The target is methylated-DNA--[protein]-cysteine S-methyltransferase from Neisseriaceae.

Target sequence: MEYCYAAPFGTLLCRHDGTHFTEIVLSTQAQNFLPPLPDNLARDFDRYFAGSLKTFRHPVSPKGTPFQQRVWAEIAAIPAGQVRSYREIAQRIGSHPRPVGSACGKNPLPLLIPCHRVVAADGSLGGFSMGADPEQGLNIKRWLLAHEGVNI

Starting binder sequence: MKSNEELFEEFLEERRDKFSEKFKEKFEEVKERYPGKSKADQVFILMDENDDVFDEFQDHFWEFAKENR

A model of the two together, with the target as the first chain:
């Protein structure tokens, strides 16, 4: 089932199989010809965007390689209000920062697996792949970090 | 103490015996397309294009890194 959710920066496009979110796409554009996310699934997003949620309770089971899964598990552990560098994650899992960055860009569940909290070692934003437009992706990343109290 | 980046370069030069046959095939394909890129950059291109061949390589690299740090 595919749903939309109106976010402050635009729209979340969500796919859910009845048990897990399987895909989330962050967009700066409005979308209204998909049904709205059902209330029981929307509740944590409502609280997150209102500033009252720190941790999403939705279970995550993203499809990916064992390496991608390892990277996403490290990202999932980063609390709101904190960031980690690609190099820090690479050191924890015994890898190079470049493969870590690649796995971040292939994250199917942004927000739930908070890849916006991963930044370059020099403190700059790095990347934030939304697919179509790198500049729009970085604007969303800045918004999410600012929303969480991180000033970069 | 050596960084993971330094150990990665050493692994690429010293442990070709740890590369799977499928990894070697993909690596040669990338070398043909990008002959001017460094060996490390060729591996990064390979991993971006081939999710399924990188994991075994990564596991061998991590074992190497633990032994040579």
């Amino acid at each position: 089932m595919e749903y939309c959710y109106a976010a402050p920066f635009g729209t979340l496009l969500c796919r859910h199989d009845g048990t897990h979110f399987t895909e989330i796409v962050l967009s700066t554009q409005a979308q209204n010809f998909l049904p709205p996310l059902p209330d029981n699934l929307a509740r944590d997003f409502d609280r997150y965007f209102a500033g009252s949620l720190k941790t999403f309770r939705h279970p995550v089971s993203p499809k990916g390689t064992p390496f991608q899964q390892r990277v996403w598990a490290e990202i999932a552990a980063i609390p709101a209000g904190q960031v980690r560098s690609y190099r820090e994650i690479a050191q924890r899992i015994g890898s190079h920062p470049r493969p870590v960055g690649s796995a971040c860009g292939k994250n199917p569940l942004p927000l739930l697996i908070p890849c916006h909290r991963v930044v370059a070692a020099d403190g700059s934003l790095g990347g934030f792949s939304m697919g179509a437009d790198p500049e729009q992706g970085l604007n969303i990343k800045r918004w999410l970090l600012a929303h969480e109290g991180v000033n970069i | 103490m050596k960084s993971n980046e330094e150990l990665f370069e050493e692994f690429l030069e010293e442990r070709r015996d740890k590369f799977s046959e499928k990894f070697k095939e993909k690596f040669e394909e990338v070398k043909e397309r990008y002959p001017g890129k460094s060996k490390a950059d060729q591996v990064f291109i390979l991993m971006d294009e081939n999710d399924d061949v990188f994991d075994e390589f990564q596991d061998h690299f991590w074992e190497f890194a633990k032994e040579n740090r």

Every structure described here, and every gain, loss or tie, was computed rather than measured.

## Step 1: D55K

Binder D55, on helix 4, lay against target P66 and F67, hydrogen-bonding to T65 and the F67 backbone. For D55K, predicted affinity fell sharply relative to the start, which remained the working design. The variant could not be placed reliably on the target. A carboxylate can accept a hydrogen bond from a backbone amide and lysine cannot, which probably accounted for the loss.

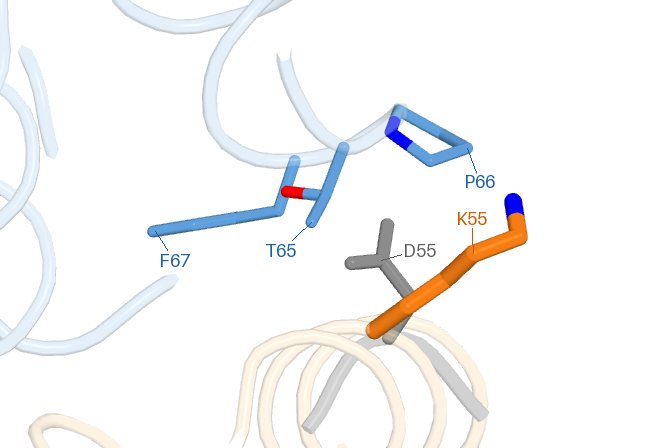
D55K overlaid on the earlier pose near target T65, P66 and F67, with the old side chain gray, the new one orange and target residues blue. Only one of the repeated predictions is pictured each time, with dashes for its possible hydrogen bonds; the text goes by what most predictions agree on, which may be fewer bonds.

## Step 2: M47E

On helix 3, binder M47 rested against target P99. M47E came out far behind the working design in the prediction, with no dependable binding mode. Bringing a charge up to the nonpolar proline ring may have cost hydration that nothing repaid.

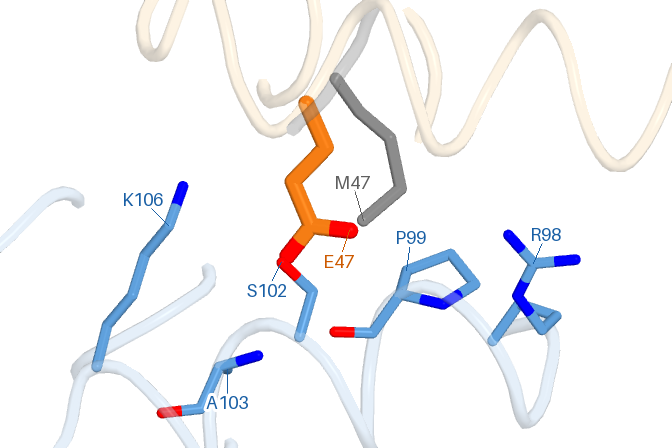
M47E overlaid on the earlier pose, with target R98, P99, S102 and K106.

## Step 3: Q58E

Binder Q58, on helix 4, touched target F67 and S95 and hydrogen-bonded to S95 and the G94 backbone. Set against the working design, Q58E showed far inferior modelled binding, and its placement was uncertain. Glutamate keeps the shape of glutamine, so the added charge or the missing hydrogen-bond donor was the likely cause.

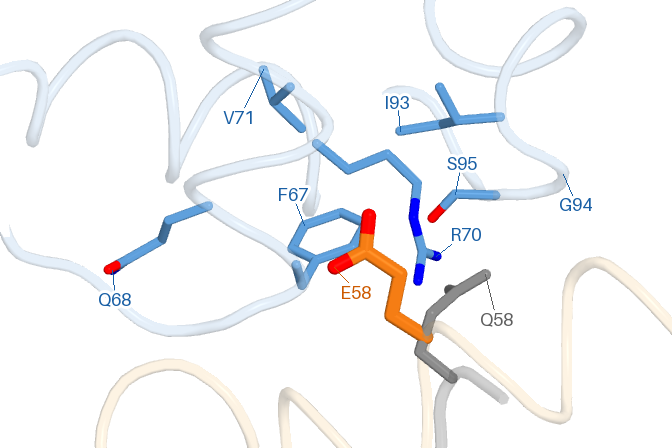
Q58E overlaid on the earlier pose, among target F67, R70, G94 and S95.

## Step 4: Q58V

Valine next replaced the same glutamine, which spanned target F67, G94 and S95. Computed affinity dropped steeply, and no convincing complex emerged. A short, branched hydrocarbon presumably offered neither the reach nor the hydrogen bonds of the amide.

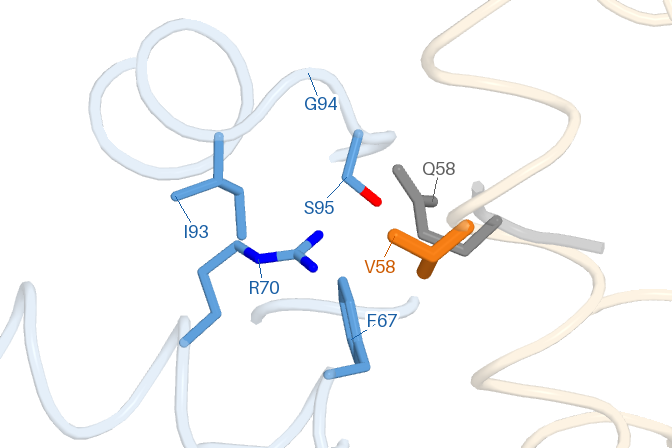
Q58V overlaid on the earlier pose, beside target F67, G94 and S95.

## Step 5: M47S

This mutation shortened the binder methionine at target P99 to serine. M47S was predicted to come out about level with the working design and was not kept. The serine only grazed target P99, S102 and K106, while binder D55 gained contact with target T65. Methionine's bulk thus seemed dispensable, suggesting that charge had been the trouble with M47E.

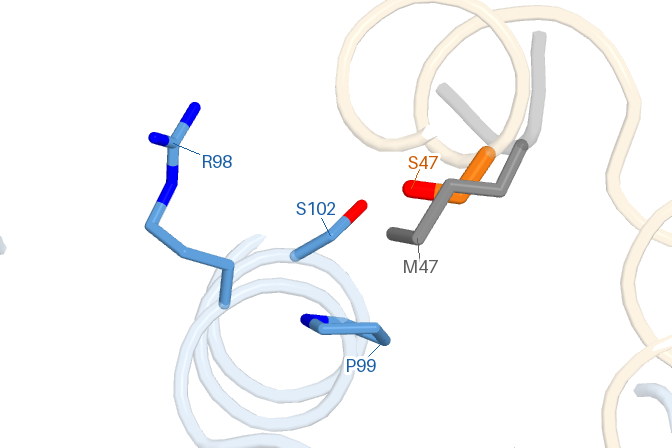
M47S with target R98, P99 and S102.

## Step 6: W62A

Binder W62, on helix 4, leaned on G94 in a target loop. Compared with the working design, W62A had far superior predicted binding, and it was carried forward. Alanine still touched G94, and binder D51 picked up contact with target T65. Glycine allows a close approach to the backbone, so a methyl group may have let the helix settle better than a bulky indole did.

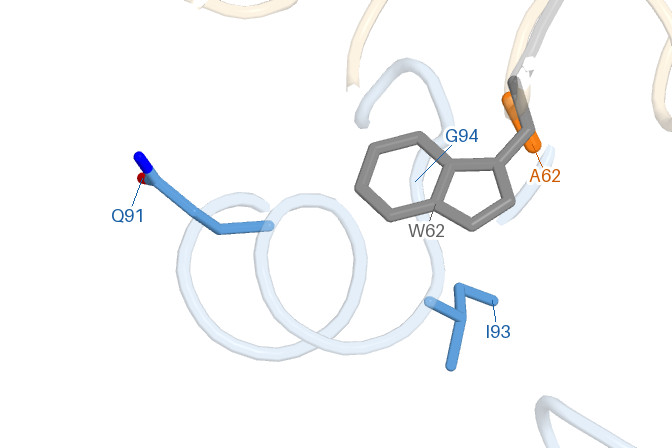
W62A with target Q91, I93 and G94.

## Step 7: F44Q

The ring of binder F44, on helix 3, sat against target H96, R98 and P99. With F44Q, expected affinity fell far below that of the working design, now the W62A variant. No trustworthy arrangement of the chains was found. A flexible polar amide was probably a poor substitute for a broad nonpolar face.

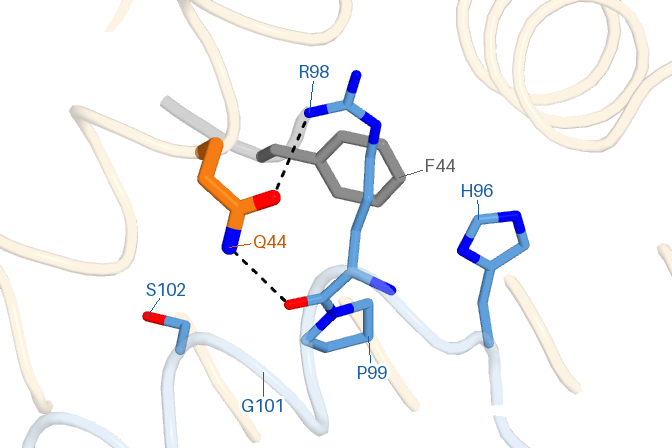
F44Q with target H96, R98, P99 and S102.

## Step 8: F54E

Binder F54, on helix 4, made hydrophobic contact with target F67 and P99. F54E was predicted to finish far behind the working design. Glutamate kept F67 but lost P99, which binder Q58 now touched. Q58 gave up its hydrogen bond to target G94 and its packing against S95, and binder A62 left G94. Loosening at this loop apparently outweighed new contacts from binder D48 and D55 to target K106 and T65, respectively.

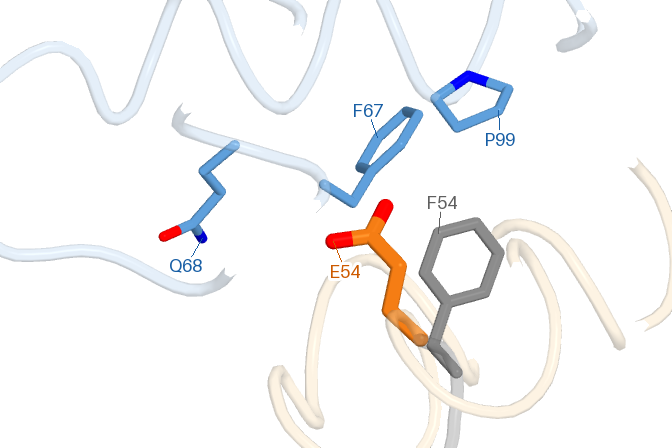
F54E with target F67, Q68 and P99.

## Step 9: F8S

From helix 1, binder F8 met target H96. Against the working design, the computed binding of F8S was much inferior, and the complex was poorly defined. Serine was likely too small to cover the histidine ring as phenylalanine had.

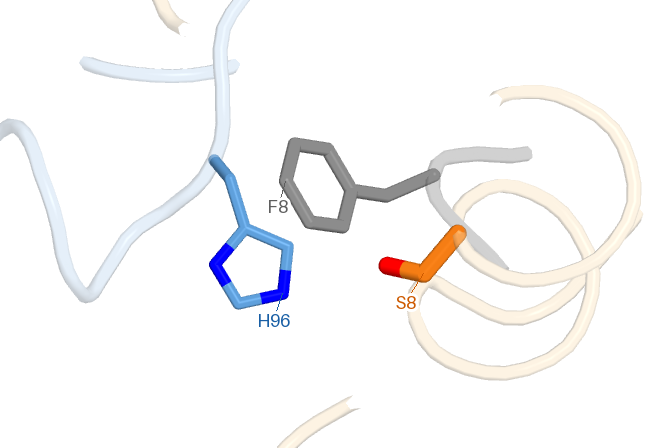
F8S with target H96.

## Step 10: A62S

A62S added a hydroxyl to the binder alanine touching target G94. Predicted affinity fell a long way, leaving no reliable geometry to inspect. Taken with the tryptophan result, this suggested that the position needed to be nonpolar as well as small.

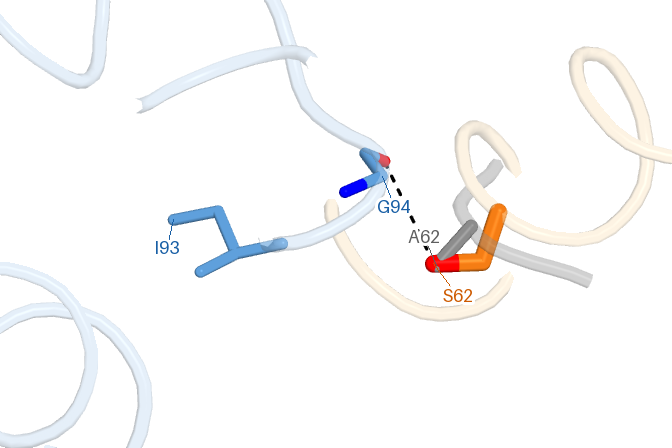
A62S with target I93 and G94.

## Step 11: F61W

In the working design, binder F61 on helix 4 lay over target G94 and S95. F61W came out far behind in the modelling and had no well-defined docking. The larger indole may not have fitted so close to the loop, though there were no contacts to confirm this.

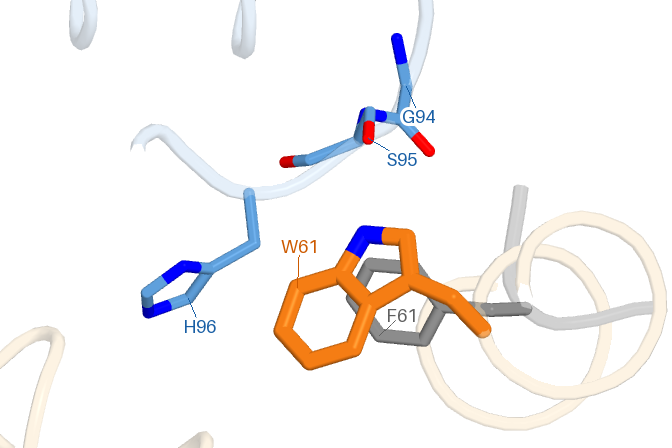
F61W with target G94, S95 and H96.

## Step 12: Q58N

Q58N removed a methylene from the binder side chain that reached target F67, G94 and S95. Beside the working design, its predicted binding was far inferior. Asparagine touched only F67. Binder F54 also lost target F67 and P99, and binder D55 lost its bond to the F67 backbone. The amide seemed to need glutamine's full length to reach the loop without disturbing its neighbours.

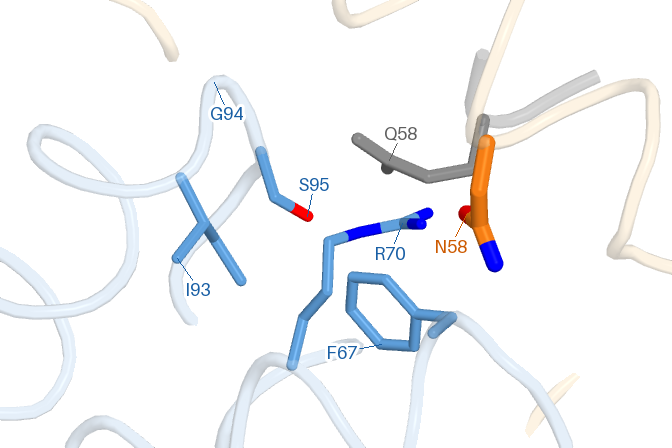
Q58N with target F67, G94 and S95.

## Step 13: A62K

Lysine took the place of the binder alanine next to target G94. Modelled affinity for A62K fell heavily, and the binder found no settled position. A long, charged side chain plausibly combined the crowding of tryptophan with the polarity of serine.

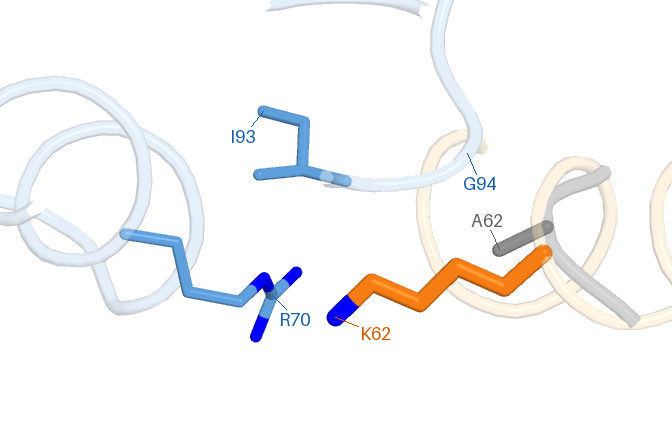
A62K overlaid on the earlier pose, near target R70, I93 and G94.

## Step 14: A65V

Binder A65, farther along helix 4, had no consistent contact with the target. A65V was predicted to come out ahead, and it joined W62A in the working design. Valine reached target G94, and binder M47 gained contact with target S102. The extra methyl groups probably closed a gap, extending the nonpolar surface around the loop.

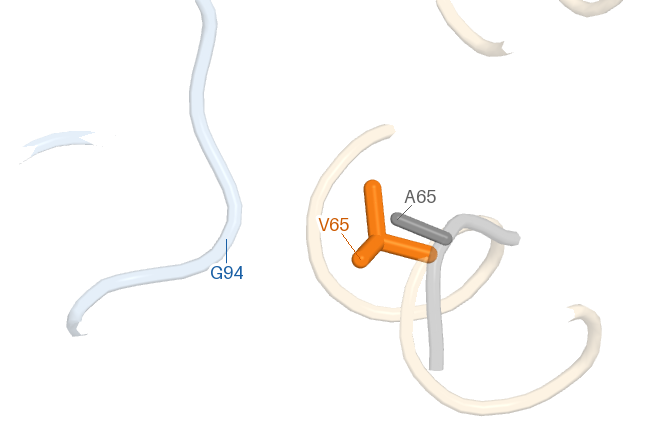
A65V with target G94.

## Step 15: F44Y

F44Y put a hydroxyl on the binder ring that contacted target H96, R98 and P99. Its computed binding proved far inferior to that of the new working design. Tyrosine kept R98 and reached target S102 but left H96 and P99. Binder N4 and D48 lost hydrogen bonds to target A90 and S102, respectively, and binder V65 left target G94. The hydroxyl seemed to shift the interface, at a cost that new salt bridges to target K106 and R70 did not cover.

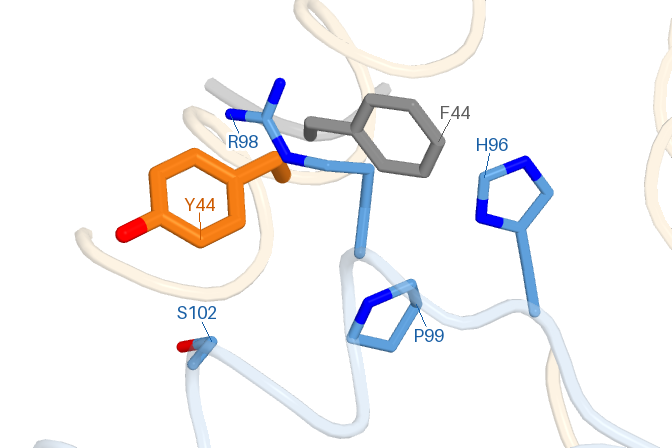
F44Y with target H96, R98, P99 and S102.

## Step 16: F54E

Binder F54, still against target F67 and P99, was again changed to glutamate, now with V65 present. Predicted affinity rose relative to the working design, and the mutation was kept. As before, E54 touched F67, while binder Q58 took up P99 and lost its bond to target G94. Binder D48 gained a salt bridge to target K106, although binder M47 left target S102 and binder D55 lost its bond to target T65.

Only A65V distinguished this background from that of step 8. Perhaps valine held the G94 loop when Q58 shifted, but the contacts did not fully explain the reversal.

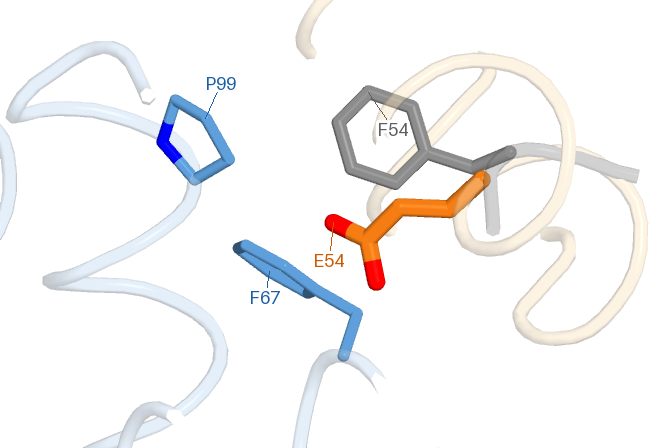
F54E with target F67 and P99.

## Step 17: F44T

Threonine replaced the binder phenylalanine lying across target H96, R98 and P99. F44T was expected to trail the working design by a wide margin. Threonine reached only P99, and binder A40 now met H96 and R98. Binder D51 lost its hydrogen bond to target Q68 and its salt bridge to K106. The binder may have tilted into the space the ring vacated.

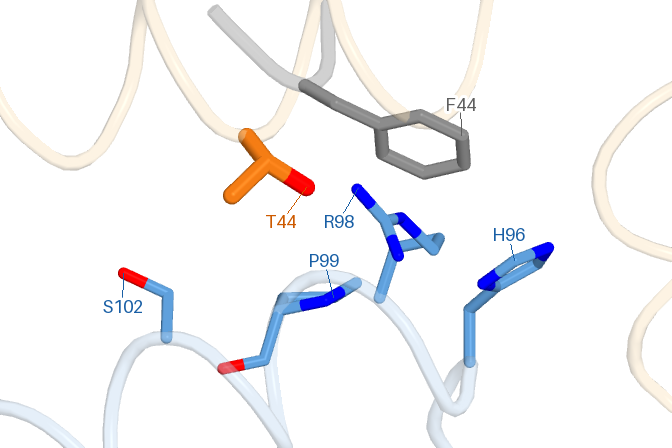
F44T with target H96, R98, P99 and S102.

## Step 18: F61V

Binder F61 now rested on target S95. Set against the working design, F61V had far inferior predicted binding and no credible placement. Valine was probably too short to cover the loop, which, alongside F61W, pointed to a narrow size preference.

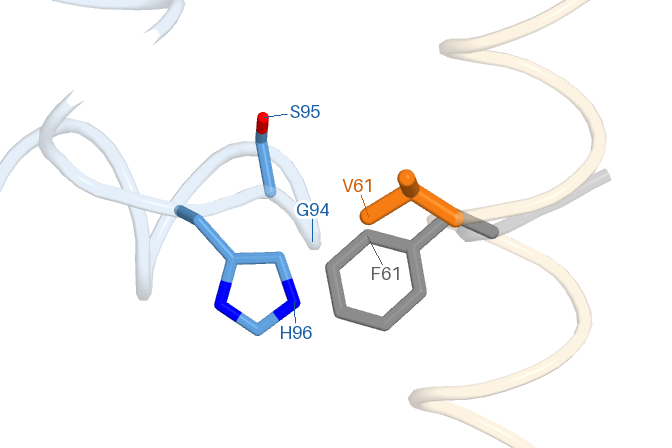
F61V with target G94, S95 and H96.

## The final design

The best design was W62A/A65V/F54E, with a confidently modelled interface and predicted binding far better than that of the start.

Final binder sequence: MKSNEELFEEFLEERRDKFSEKFKEKFEEVKERYPGKSKADQVFILMDENDDVEDEFQDHFAEFVKENR

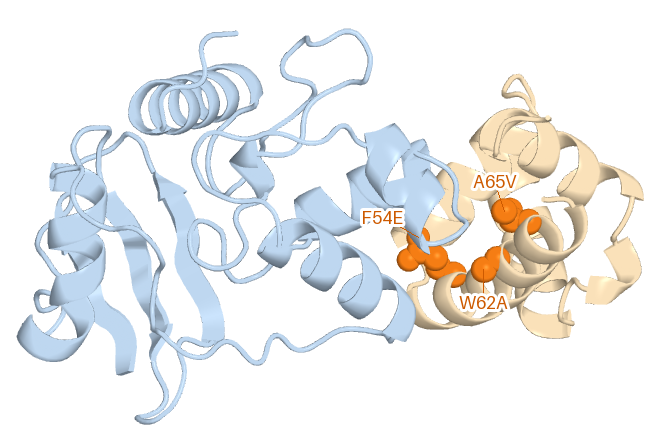
The whole final complex, with the target pale blue, the binder pale orange and the side chains that differ from the start as orange spheres.

## What this target wants from a binder

The predictions favored closely sized nonpolar side chains around the target's G94–H96 loop and the adjoining R98 and P99. On the binder, that meant phenylalanine at 8, 44 and 61, alanine at 62 and valine at 65. They also favored glutamine at 58, reaching between target F67 and S95, and aspartate at 55, against the F67 backbone.

Around this core, binder E5, D41 and D59 paired with target R87, R98 and R70, respectively, and binder D48 and D51 with target K106. These acids suited a basic surface, though none was varied. Binder position 47 tolerated serine, and glutamate at 54 was favored only with V65 present, so a mutation rejected in one background can merit another try in the next.

On the binder, the predictions argued against lysine at 55, glutamate at 47, bulk or polarity at 62, and small replacements for F8, F44 or F61. Even the conservative-looking F44Y, F61W, Q58E and Q58N carried large predicted penalties.